Student: Which surface does the binder cover? The target is a DUF4440 domain-containing protein from Sphingomonadales, and the starting design is an 87-residue minibinder.

Target: MKNFRFLGACSAAALLMAATPGDSIAQPADSKAEHTHEMHSPGAVLTAYRDALIALDLEAAGVNFAEDSSIFENGKPEGNWDNYAAQHLGPELGHFHSFTFPAYDVDLRQDGHYAFGEERYTYRIELHDGRIVEREGVATSVLRHGDDGWKIIVYHSSGRPPKRS

Starting design: SEEEEEYFEEVFQKLAEELTPFLFLDGNLNLEEIQDLLQKIYNAAEKEIKGLSEEEIIELMVKYAAEIAKERGIEVDKDEIRKALRQ

Predicted starting complex, target first:
């Protein structure tokens, strides 16, 4: 009896999407503090994660997570970022030709070194065969401000089909 | 026969490629769980391919894909699977 292993090129494709224009050389900003964004605000971390998903850039996505993060999707534990990336998100992203968030909203509450995120969005995926998947999604998150700046320590996302029009 | 086995392997590869993105998206399965699900479909179908025509092998694949996915609470689109397996 043959053991089937399907680990395909999808993982390699996810690794090659490294288009992060991280540098804007010209910052006109000052009163400096106001226009020099703290690169480490909790809102910036959540939107950086979204932007990394749009870019299909697994490495850029992961920098937003603490090593000891706990990730959940649709009620299922996914482990920390390393486990989620290797076992679910990375291979999954390899099947996407494009990934966009046509609607996106984020709310944050902060208390000291912790922040609590609520995201709601729609997302649209084009598969490599041209099929379109559209979903409504929500996420809740806890972020912690540590020595490395703000990082996601808990993230739970879920998706569902959109309402019939 | 060797021809049946080769066709079965080809059809199963198409099935795996068809299902996998939706097993991630709708099934919320991780890679290991997808591999386990696909292996179960393979094993169930392989036992029954002797003497089947190409069309019967396709229908067998569709049957087991739907049944085994459903055991995990996943509804698959049998018509889309059938279309993909026929090219």
């Amino acid at each position: 009896m043959k053991n089937f292993r399907f680990l395909g090129a999808c993982s390699a494709a996810a690794l090659l999407m490294a288009a992060t224009p991280g540098d804007s050389i010209a910052q006109p900003a000052d009163s400096k503090a106001e226009h020099t964004h703290e690169m480490h605000s909790p809102g910036a971390v959540l939107t950086a994660y979204r932007d990394a998903l749009i870019a299909l850039d697994l490495e850029a996505a992961g920098v937003n997570f603490a090593e000891d993060s706990s990730i959940f999707e649709n009620g299922k534990p996914e482990g920390n970022w390393d486990n989620y990336a290797a076992q679910h998100l990375g291979p999954e992203l390899g099947h996407f030709h494009s990934f966009t968030f046509p609607a996106y909203d984020v709310d944050l509450r902060q208390d000291g070194h912790y922040a609590f995120g609520e995201e709601r969005y729609t997302y649209r995926i084009e598969l490599h065969d041209g099929r379109i998947v559209e979903r409504e999604g929500v996420a809740t998150s806890v972020l912690r401000h540590g020595d490395d700046g703000w990082k996601i320590i808990v993230y739970h996302s879920s998706g569902r089909p959109p309402k019939r029009s | 026969s060797e021809e049946e086995e080769e066709y079965f392997e080809e059809v199963f590869q198409k099935l795996a490629e068809e299902l996998t993105p939706f097993l991630f998206l709708d099934g919320n399965l991780n890679l290991e769980e997808i591999q386990d699900l696909l292996q179960k479909i393979y094993n169930a179908a392989e036992k029954e391919i002797k003497g089947l025509s190409e069309e019967e092998i396709i229908e067998l694949m569709v049957k087991y894909a739907a049944e085994i996915a459903k055991e995990r609470g996943i509804e698959v689109d049998k018509d889309e699977i059938r279309k993909a397996l026929r090219q």

Tutor: The binder's first two helices and their connecting loop cover the target's N-terminal segment, its helix from Gln87 to His95, and nearby strand residues including Ile125, Leu127 and Val133. All structures and binding outcomes here are computed, and none has been tested by experiment. Each round makes replacements in the best binder so far, the parent sequence, and is compared with it.

Student: What happens with asparagine in place of Pro21 and leucine in place of Phe24?

Tutor: That is expected to be a much weaker binder. In the parent, Pro21 rests on the target's His95 and Leu127, and Phe24 on its His88, Pro91, Glu92 and His95. The variant cannot be placed reliably, perhaps because both rings supply needed packing.

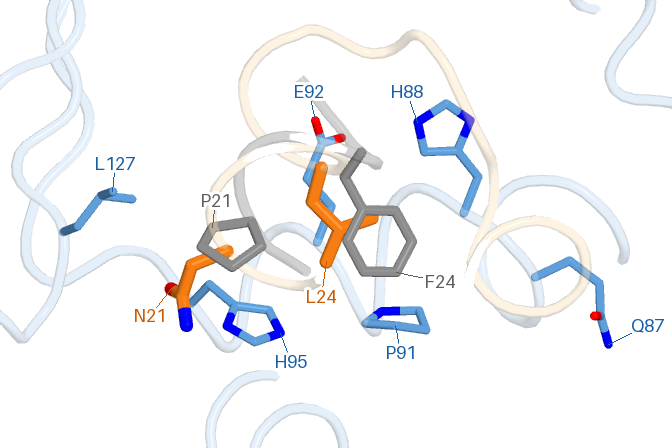
Asn21 and Leu24, overlaid on the parent's pose near target His88, Pro91, His95 and Leu127, with old side chains gray, new ones orange and target residues blue. The close-ups each come from a single predicted structure, whose polar contacts are dashed; the text goes by what most predictions agree on, which may be fewer bonds.

Student: And lysine in place of Glu17, with asparagine in place of Leu25?

Tutor: Again a much weaker binder is expected, with no dependable pose. Glu17 touches the target's Phe6, while Leu25 sits against its Phe96, Ile125 and Val133. A polar amide probably suits that hydrophobic patch poorly, though the lysine may contribute.

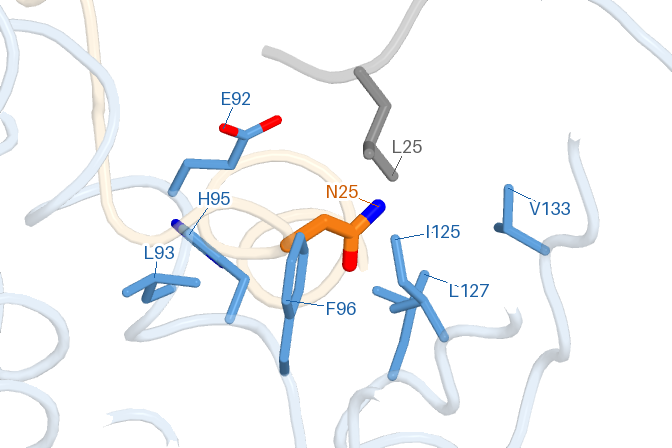
Asparagine in place of Leu25, overlaid on the parent's pose near target Phe96, Ile125 and Val133.

Student: What about threonine in place of Leu31 and aspartate in place of Glu33?

Tutor: The pair is expected to make a far weaker binder. In the parent's second helix, Leu31 packs against the target's Leu7, Gln87 and Pro91 and forms a backbone hydrogen bond with Gln87. Glu33 makes a salt bridge with target Lys76. Shorter side chains may fall short of these partners, but no clear pose emerges to check.

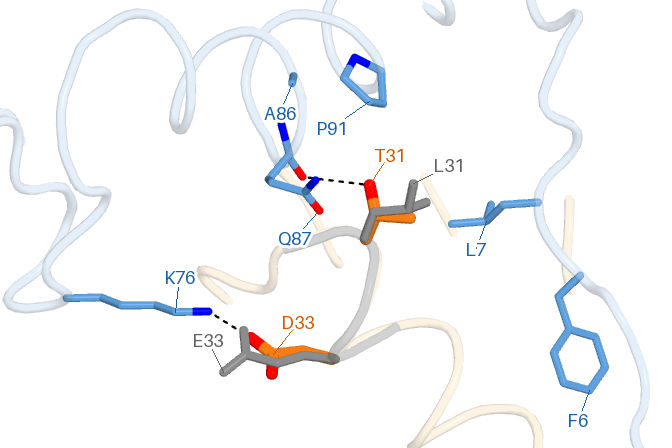
Thr31 and Asp33 with target Leu7, Lys76, Gln87 and Pro91.

Student: How does tyrosine in place of Glu18 fare, with phenylalanine in place of Gln39?

Tutor: This is expected to be a stronger binder, and it becomes the parent. Glu18 pairs with the target's Arg131 but lies near its like-charged Asp129. Tyr18 removes that likely repulsion, packs on Arg131 and hydrogen-bonds to it through the backbone. Phe39 trades glutamine's hydrogen bonds to the target's backbone for packing on its Phe4. The pose shifts too, so neither replacement can take sole credit.

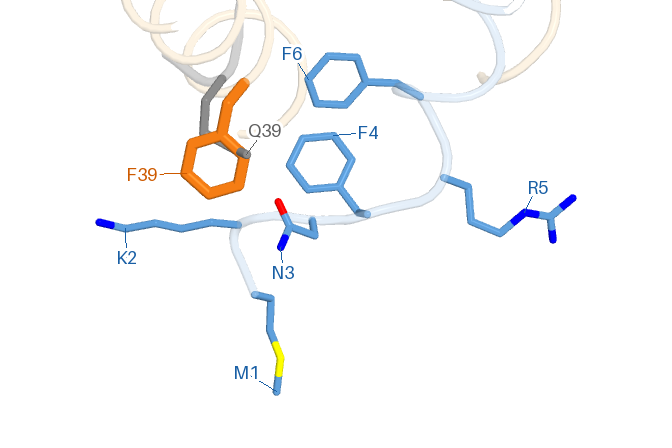
Phenylalanine in place of Gln39, beside target Lys2, Asn3 and Phe4.

Student: Suppose we put leucine in place of Ala16, arginine in place of Phe24, phenylalanine in place of Leu25 and arginine in place of Tyr42?

Tutor: Expect a much weaker binder, without a credible pose. Ala16 has no steady contact in this parent, but Phe24 lies along the target's helix, Leu25 on its Phe96 and Val133, and Tyr42 on its Phe4. Exchanging packed rings for charges while enlarging Leu25 plausibly spoils the fit.

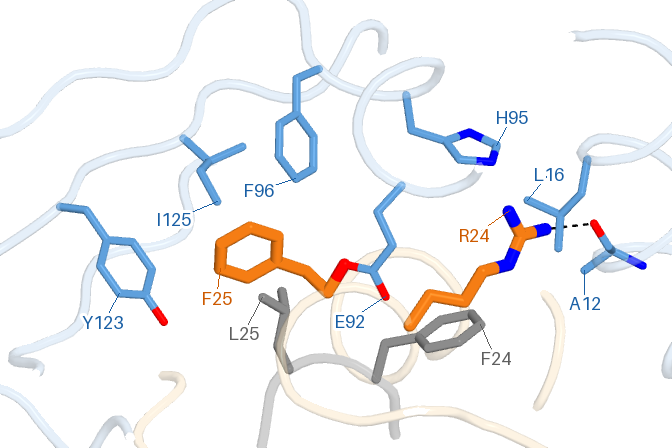
Arg24 and Phe25 with target Glu92, His95, Phe96 and Ile125.

Student: What of tyrosine in place of both Phe24 and Leu31?

Tutor: The result is expected to be a weaker binder. Tyr24 keeps phenylalanine's packing partners but loses the backbone hydrogen bond to the target's His88. Tyr31 stays on target Gln87, yet leaves Pro91 for Ser11 and Leu15. The pose shifts, suggesting that the larger, more polar side chains are awkward to accommodate.

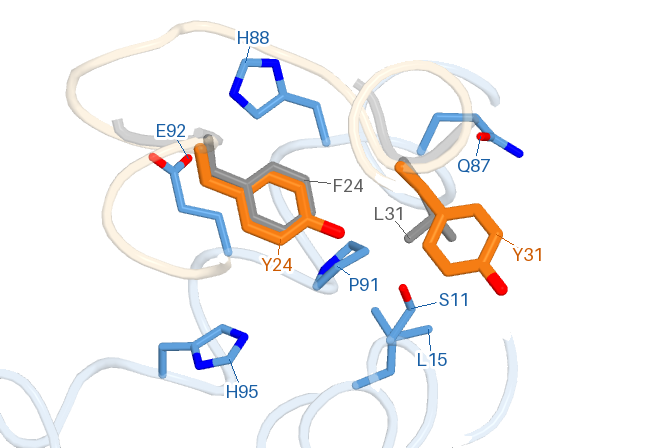
Tyr24 and Tyr31 with target Ser11, Leu15, Gln87, His88 and Pro91.

Student: And leucine in place of both Phe22 and Tyr42?

Tutor: A stronger binder is expected, so both replacements carry forward. Phe22 only grazes the target's Arg131, and Leu22 grazes Arg131 and Val133. Position 42 moves from target Phe4 to Gly8. In the shifted pose, the binder's Glu5 and Phe8 pick up Phe4, and Glu5 also packs on target Lys2. The gain may come from that rearrangement.

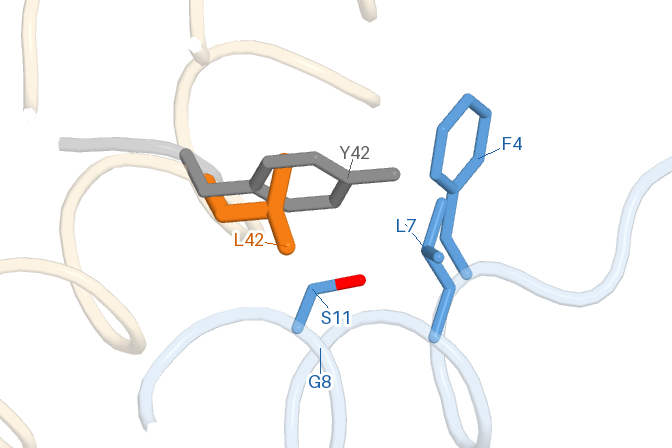
Leucine in place of Tyr42 near target Phe4 and Gly8, with the old binder overlaid on the new pose.

Student: What follows from tyrosine in place of Leu22 and phenylalanine in place of Leu29?

Tutor: That variant is expected to be a much weaker binder. Tyr22 packs more fully on the target's Arg131 and Val133, while Phe29, like leucine, just brushes its Lys76 and His88. The binder's Glu5 stops packing on target Lys2, but these contacts do not explain so large a drop.

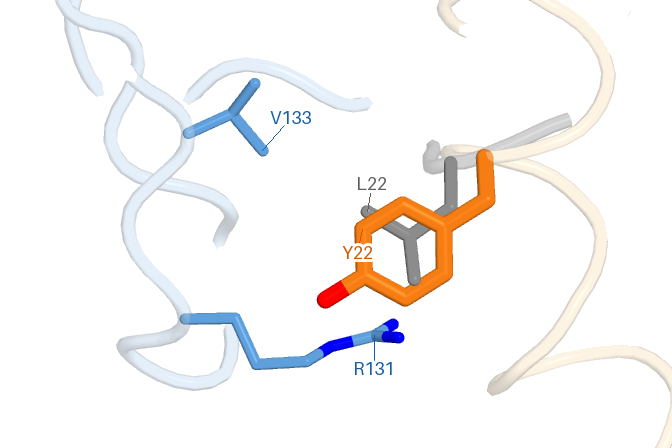
Tyrosine in place of Leu22, beside target Arg131 and Val133.

Student: Consider phenylalanine in place of Glu2, alanine in place of Glu5, isoleucine in place of Phe24 and glutamate in place of Leu25.

Tutor: Together they are expected to give a far weaker binder, with no trustworthy placement. The parent's Glu2 hydrogen-bonds to the backbone of target Met1, and Glu5 forms a salt bridge with target Lys2. Besides removing those side chains and the Phe24 ring, the variant aims a charge at the hydrophobic patch under Leu25, which is probably costly.

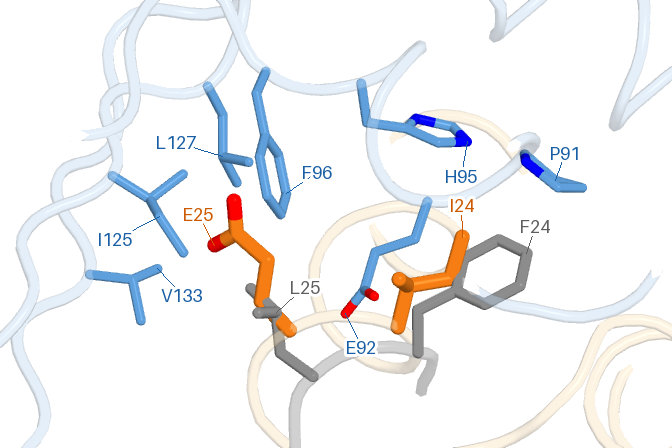
Ile24 and Glu25, overlaid on the parent's pose near target Pro91, His95, Phe96 and Val133.

Student: What about isoleucine in place of Glu4, methionine in place of Phe12, phenylalanine in place of Leu38 and tyrosine in place of Leu42?

Tutor: This set is expected to yield a stronger binder and becomes the parent. As the pose shifts, positions 12, 38 and 42 leave the target's Leu15, Leu16 and Gly8, respectively, and gather on its Phe6. Phe38 also reaches target Cys10, and Tyr42 target Phe4. The binder's Gln13 gains a hydrogen bond to the Phe6 backbone, while its Glu5 and Phe8 lose their packing. Position 4 has no steady contact either way. The new hydrophobic cluster is a plausible source of the gain.

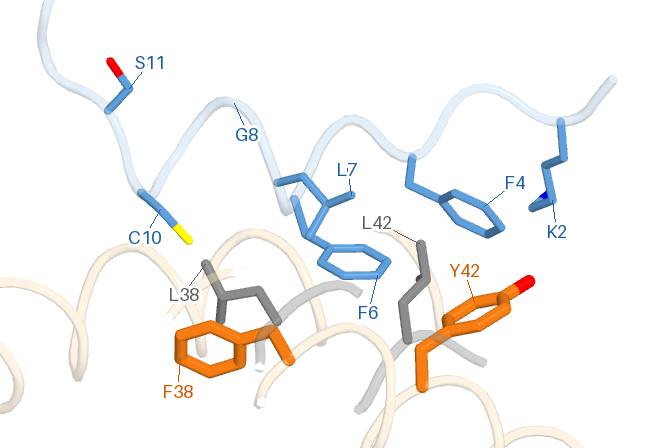
Phe38 and Tyr42 with target Phe4, Phe6, Gly8 and Cys10.

Student: How about lysine in place of Glu17, tyrosine in place of Phe24, glutamate in place of Asp26 and aspartate in place of Glu75?

Tutor: A much weaker binder is expected, and it docks differently. Tyr24 leaves the target's helix for its Tyr114, Arg144 and Ile153, and Lys17 pairs with its Glu118. Position 26 loses the salt bridge to target Arg135, and position 75 its faint touch on Arg164. The new contacts apparently cannot make up for the old site.

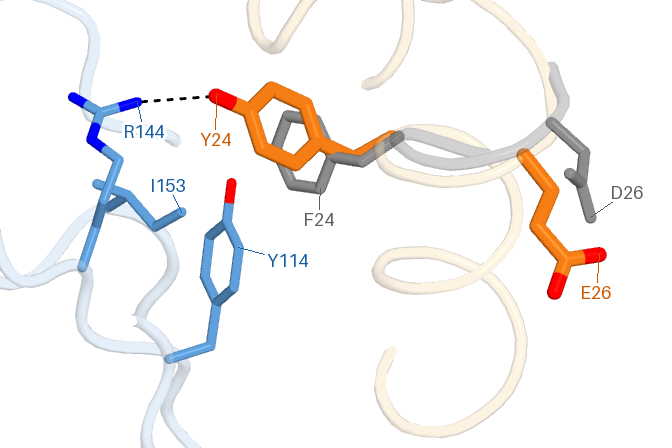
Tyr24 and Glu26, with target Tyr114, Arg144 and Ile153 and the old binder overlaid on the new pose.

Student: And methionine in place of Asp26, with phenylalanine in place of Glu32?

Tutor: This is expected to be a far weaker binder, and its position is uncertain. Glu32 hardly meets the target's Gln87, whereas Asp26 pairs with its Arg135. Methionine cannot form that salt bridge, making it the likelier cause.

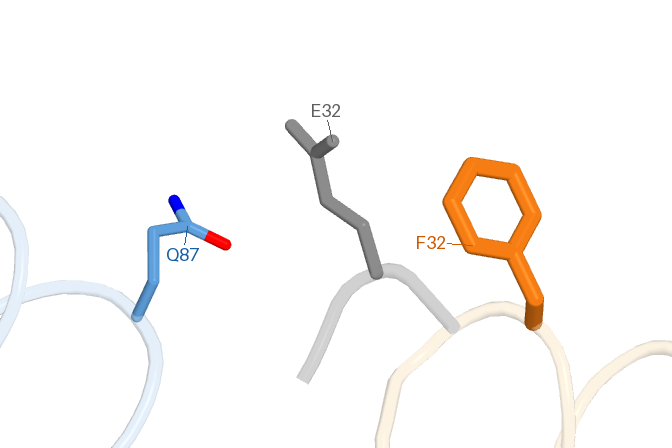
Phenylalanine in place of Glu32, overlaid on the parent's pose near target Gln87.

Student: What happens with lysine in place of Ile34 and isoleucine in place of Glu75?

Tutor: Those are expected to produce a much weaker binder. Ile34 packs on the target's Cys10, and Glu75 brushes its Arg164. The variant takes another pose, where neither position holds a steady contact. Lysine may disrupt the nonpolar packing around Cys10.

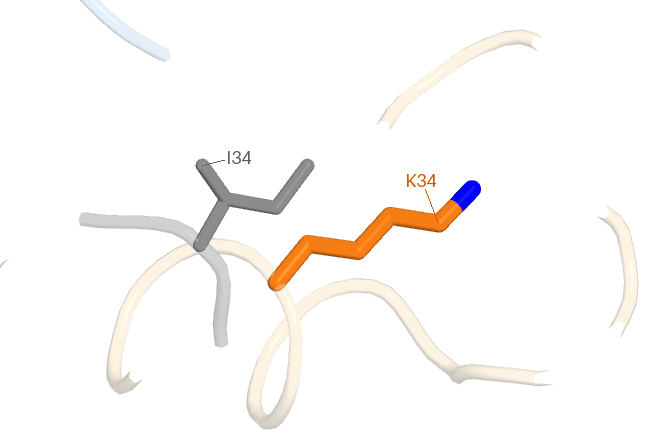
Lysine in place of Ile34, with the old binder overlaid on the new pose and no target residue near enough to draw.

Student: What about leucine in place of Phe24 and methionine in place of Phe39?

Tutor: Expect a weaker binder. Leu24 keeps the target's His88, Pro91 and Glu92 but misses His95, and position 39 moves from target Phe4 to Phe6. The binder's Gln13 and Thr20 lose contacts too. The rings seem to cover these surfaces better. Since Leu24 still docks here, Asn21 may have mattered in the first round, although the parents differ.

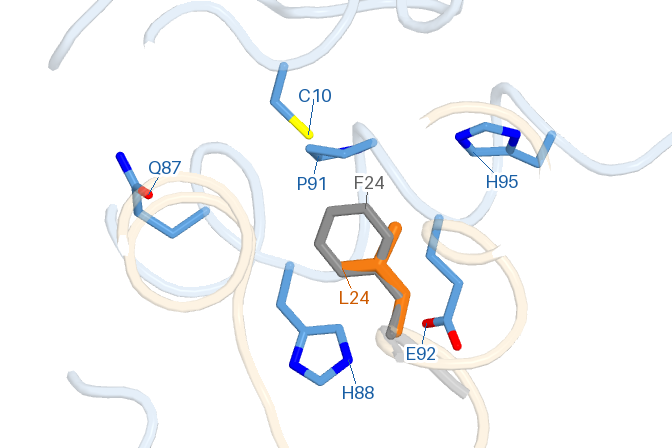
Leucine in place of Phe24, beside target His88, Pro91, Glu92 and His95.

Student: Take threonine in place of Val11, alanine in place of Thr20, serine in place of Asn30 and glutamate in place of Gln35.

Tutor: That combination is expected to be a weaker binder. Position 11 still lacks steady contact, and position 30 stays on the target's Gln87. Ala20 loses target Cys10 and scarcely reaches His95. Glu35, lacking glutamine's hydrogen-bond donor, gives up the bond to the target's Leu7 backbone. The binder's Leu31 and Ile34 also slip off Cys10, and gains elsewhere seem not to compensate.

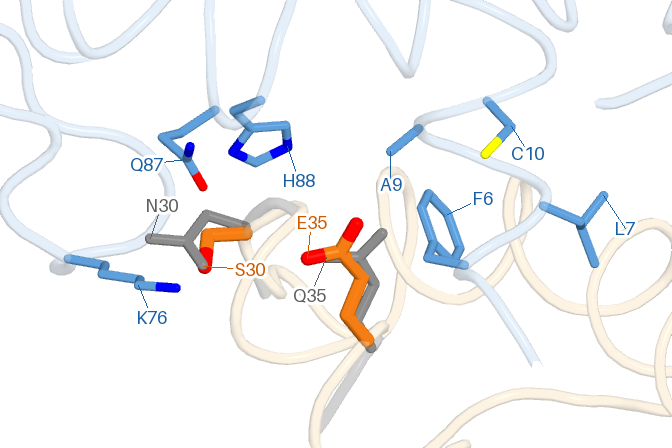
Ser30 and Glu35 with target Phe6, Leu7, Cys10 and Gln87.

Student: And phenylalanine in place of Leu25, isoleucine in place of Glu32, arginine in place of Phe39 and aspartate in place of Glu75?

Tutor: A far weaker binder is expected. Phe25 keeps the target's Val133 but loses Phe96 and Ile125, suggesting that shape matters as well as hydrophobicity. Arg39 leaves target Phe4 and only skims Phe6. Ile32 gains packing on target Gln87, while Asp75 has no steady partner.

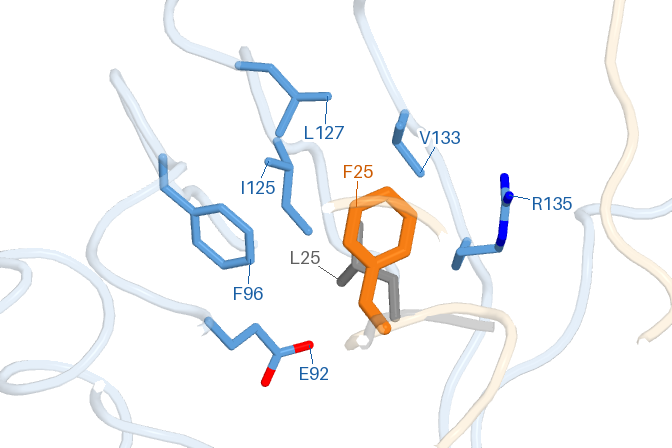
Phenylalanine in place of Leu25, near target Phe96, Ile125 and Val133.

Student: What of lysine in place of Thr20 and tyrosine in place of Leu31?

Tutor: This is expected to be a weaker binder. Lys20 keeps the target's His95 and Tyr31 its Gln87 and Pro91, but both lose Cys10, as do the binder's Ile34 and Phe38. The larger side chains may prevent close packing there.

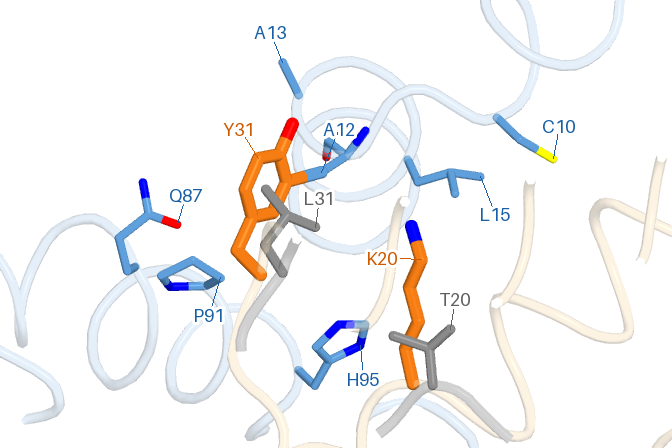
Lys20 and Tyr31 with target Cys10, Gln87, Pro91 and His95.

Student: Which design comes out best overall?

Tutor: The parent from the tenth round, expected to be a much stronger binder than the start, with a confidently predicted interface. It carries Ile4, Met12, Tyr18, Leu22, Phe38 and Phe39, and position 42 is tyrosine again.

Final design: SEEIEEYFEEVMQKLAEYLTPLLFLDGNLNLEEIQDLFFKIYNAAEKEIKGLSEEEIIELMVKYAAEIAKERGIEVDKDEIRKALRQ

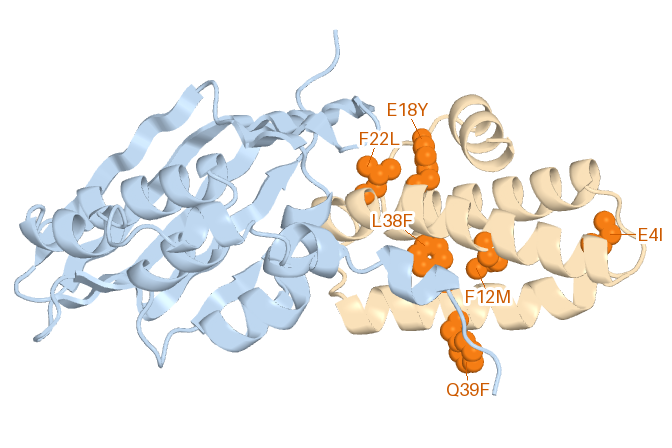
The whole final complex, with the target pale blue, the binder pale orange and side chains that differ from the start as orange spheres.

Student: So what does this target want from a binder?

Tutor: The predictions favor a close-fitting nonpolar center: Pro21 on the target's His95 and Leu127, Phe24 along its helix from His88 to His95, Leu25 on its Phe96, Ile125 and Val133, and Leu31 on its Gln87 and Pro91. At the edges, they favor Asp26 and Glu33 facing target Arg135 and Lys76, and Tyr18 against Arg131.

The target's N-terminal segment sits differently between models, so its details are less certain. There the predictions favor Met12, Phe38, Phe39 and Tyr42 around target Phe4 and Phe6, Thr20 and Ile34 on Cys10, and Gln13 and Gln35 bonding to the target's backbone.

They argue against exchanging Phe24, putting polar or aromatic side chains at 25, using threonine or tyrosine at 31, adding charge at 34 or 39, and giving up the salt bridges. Because every round combines replacements, each single-position preference remains an inference.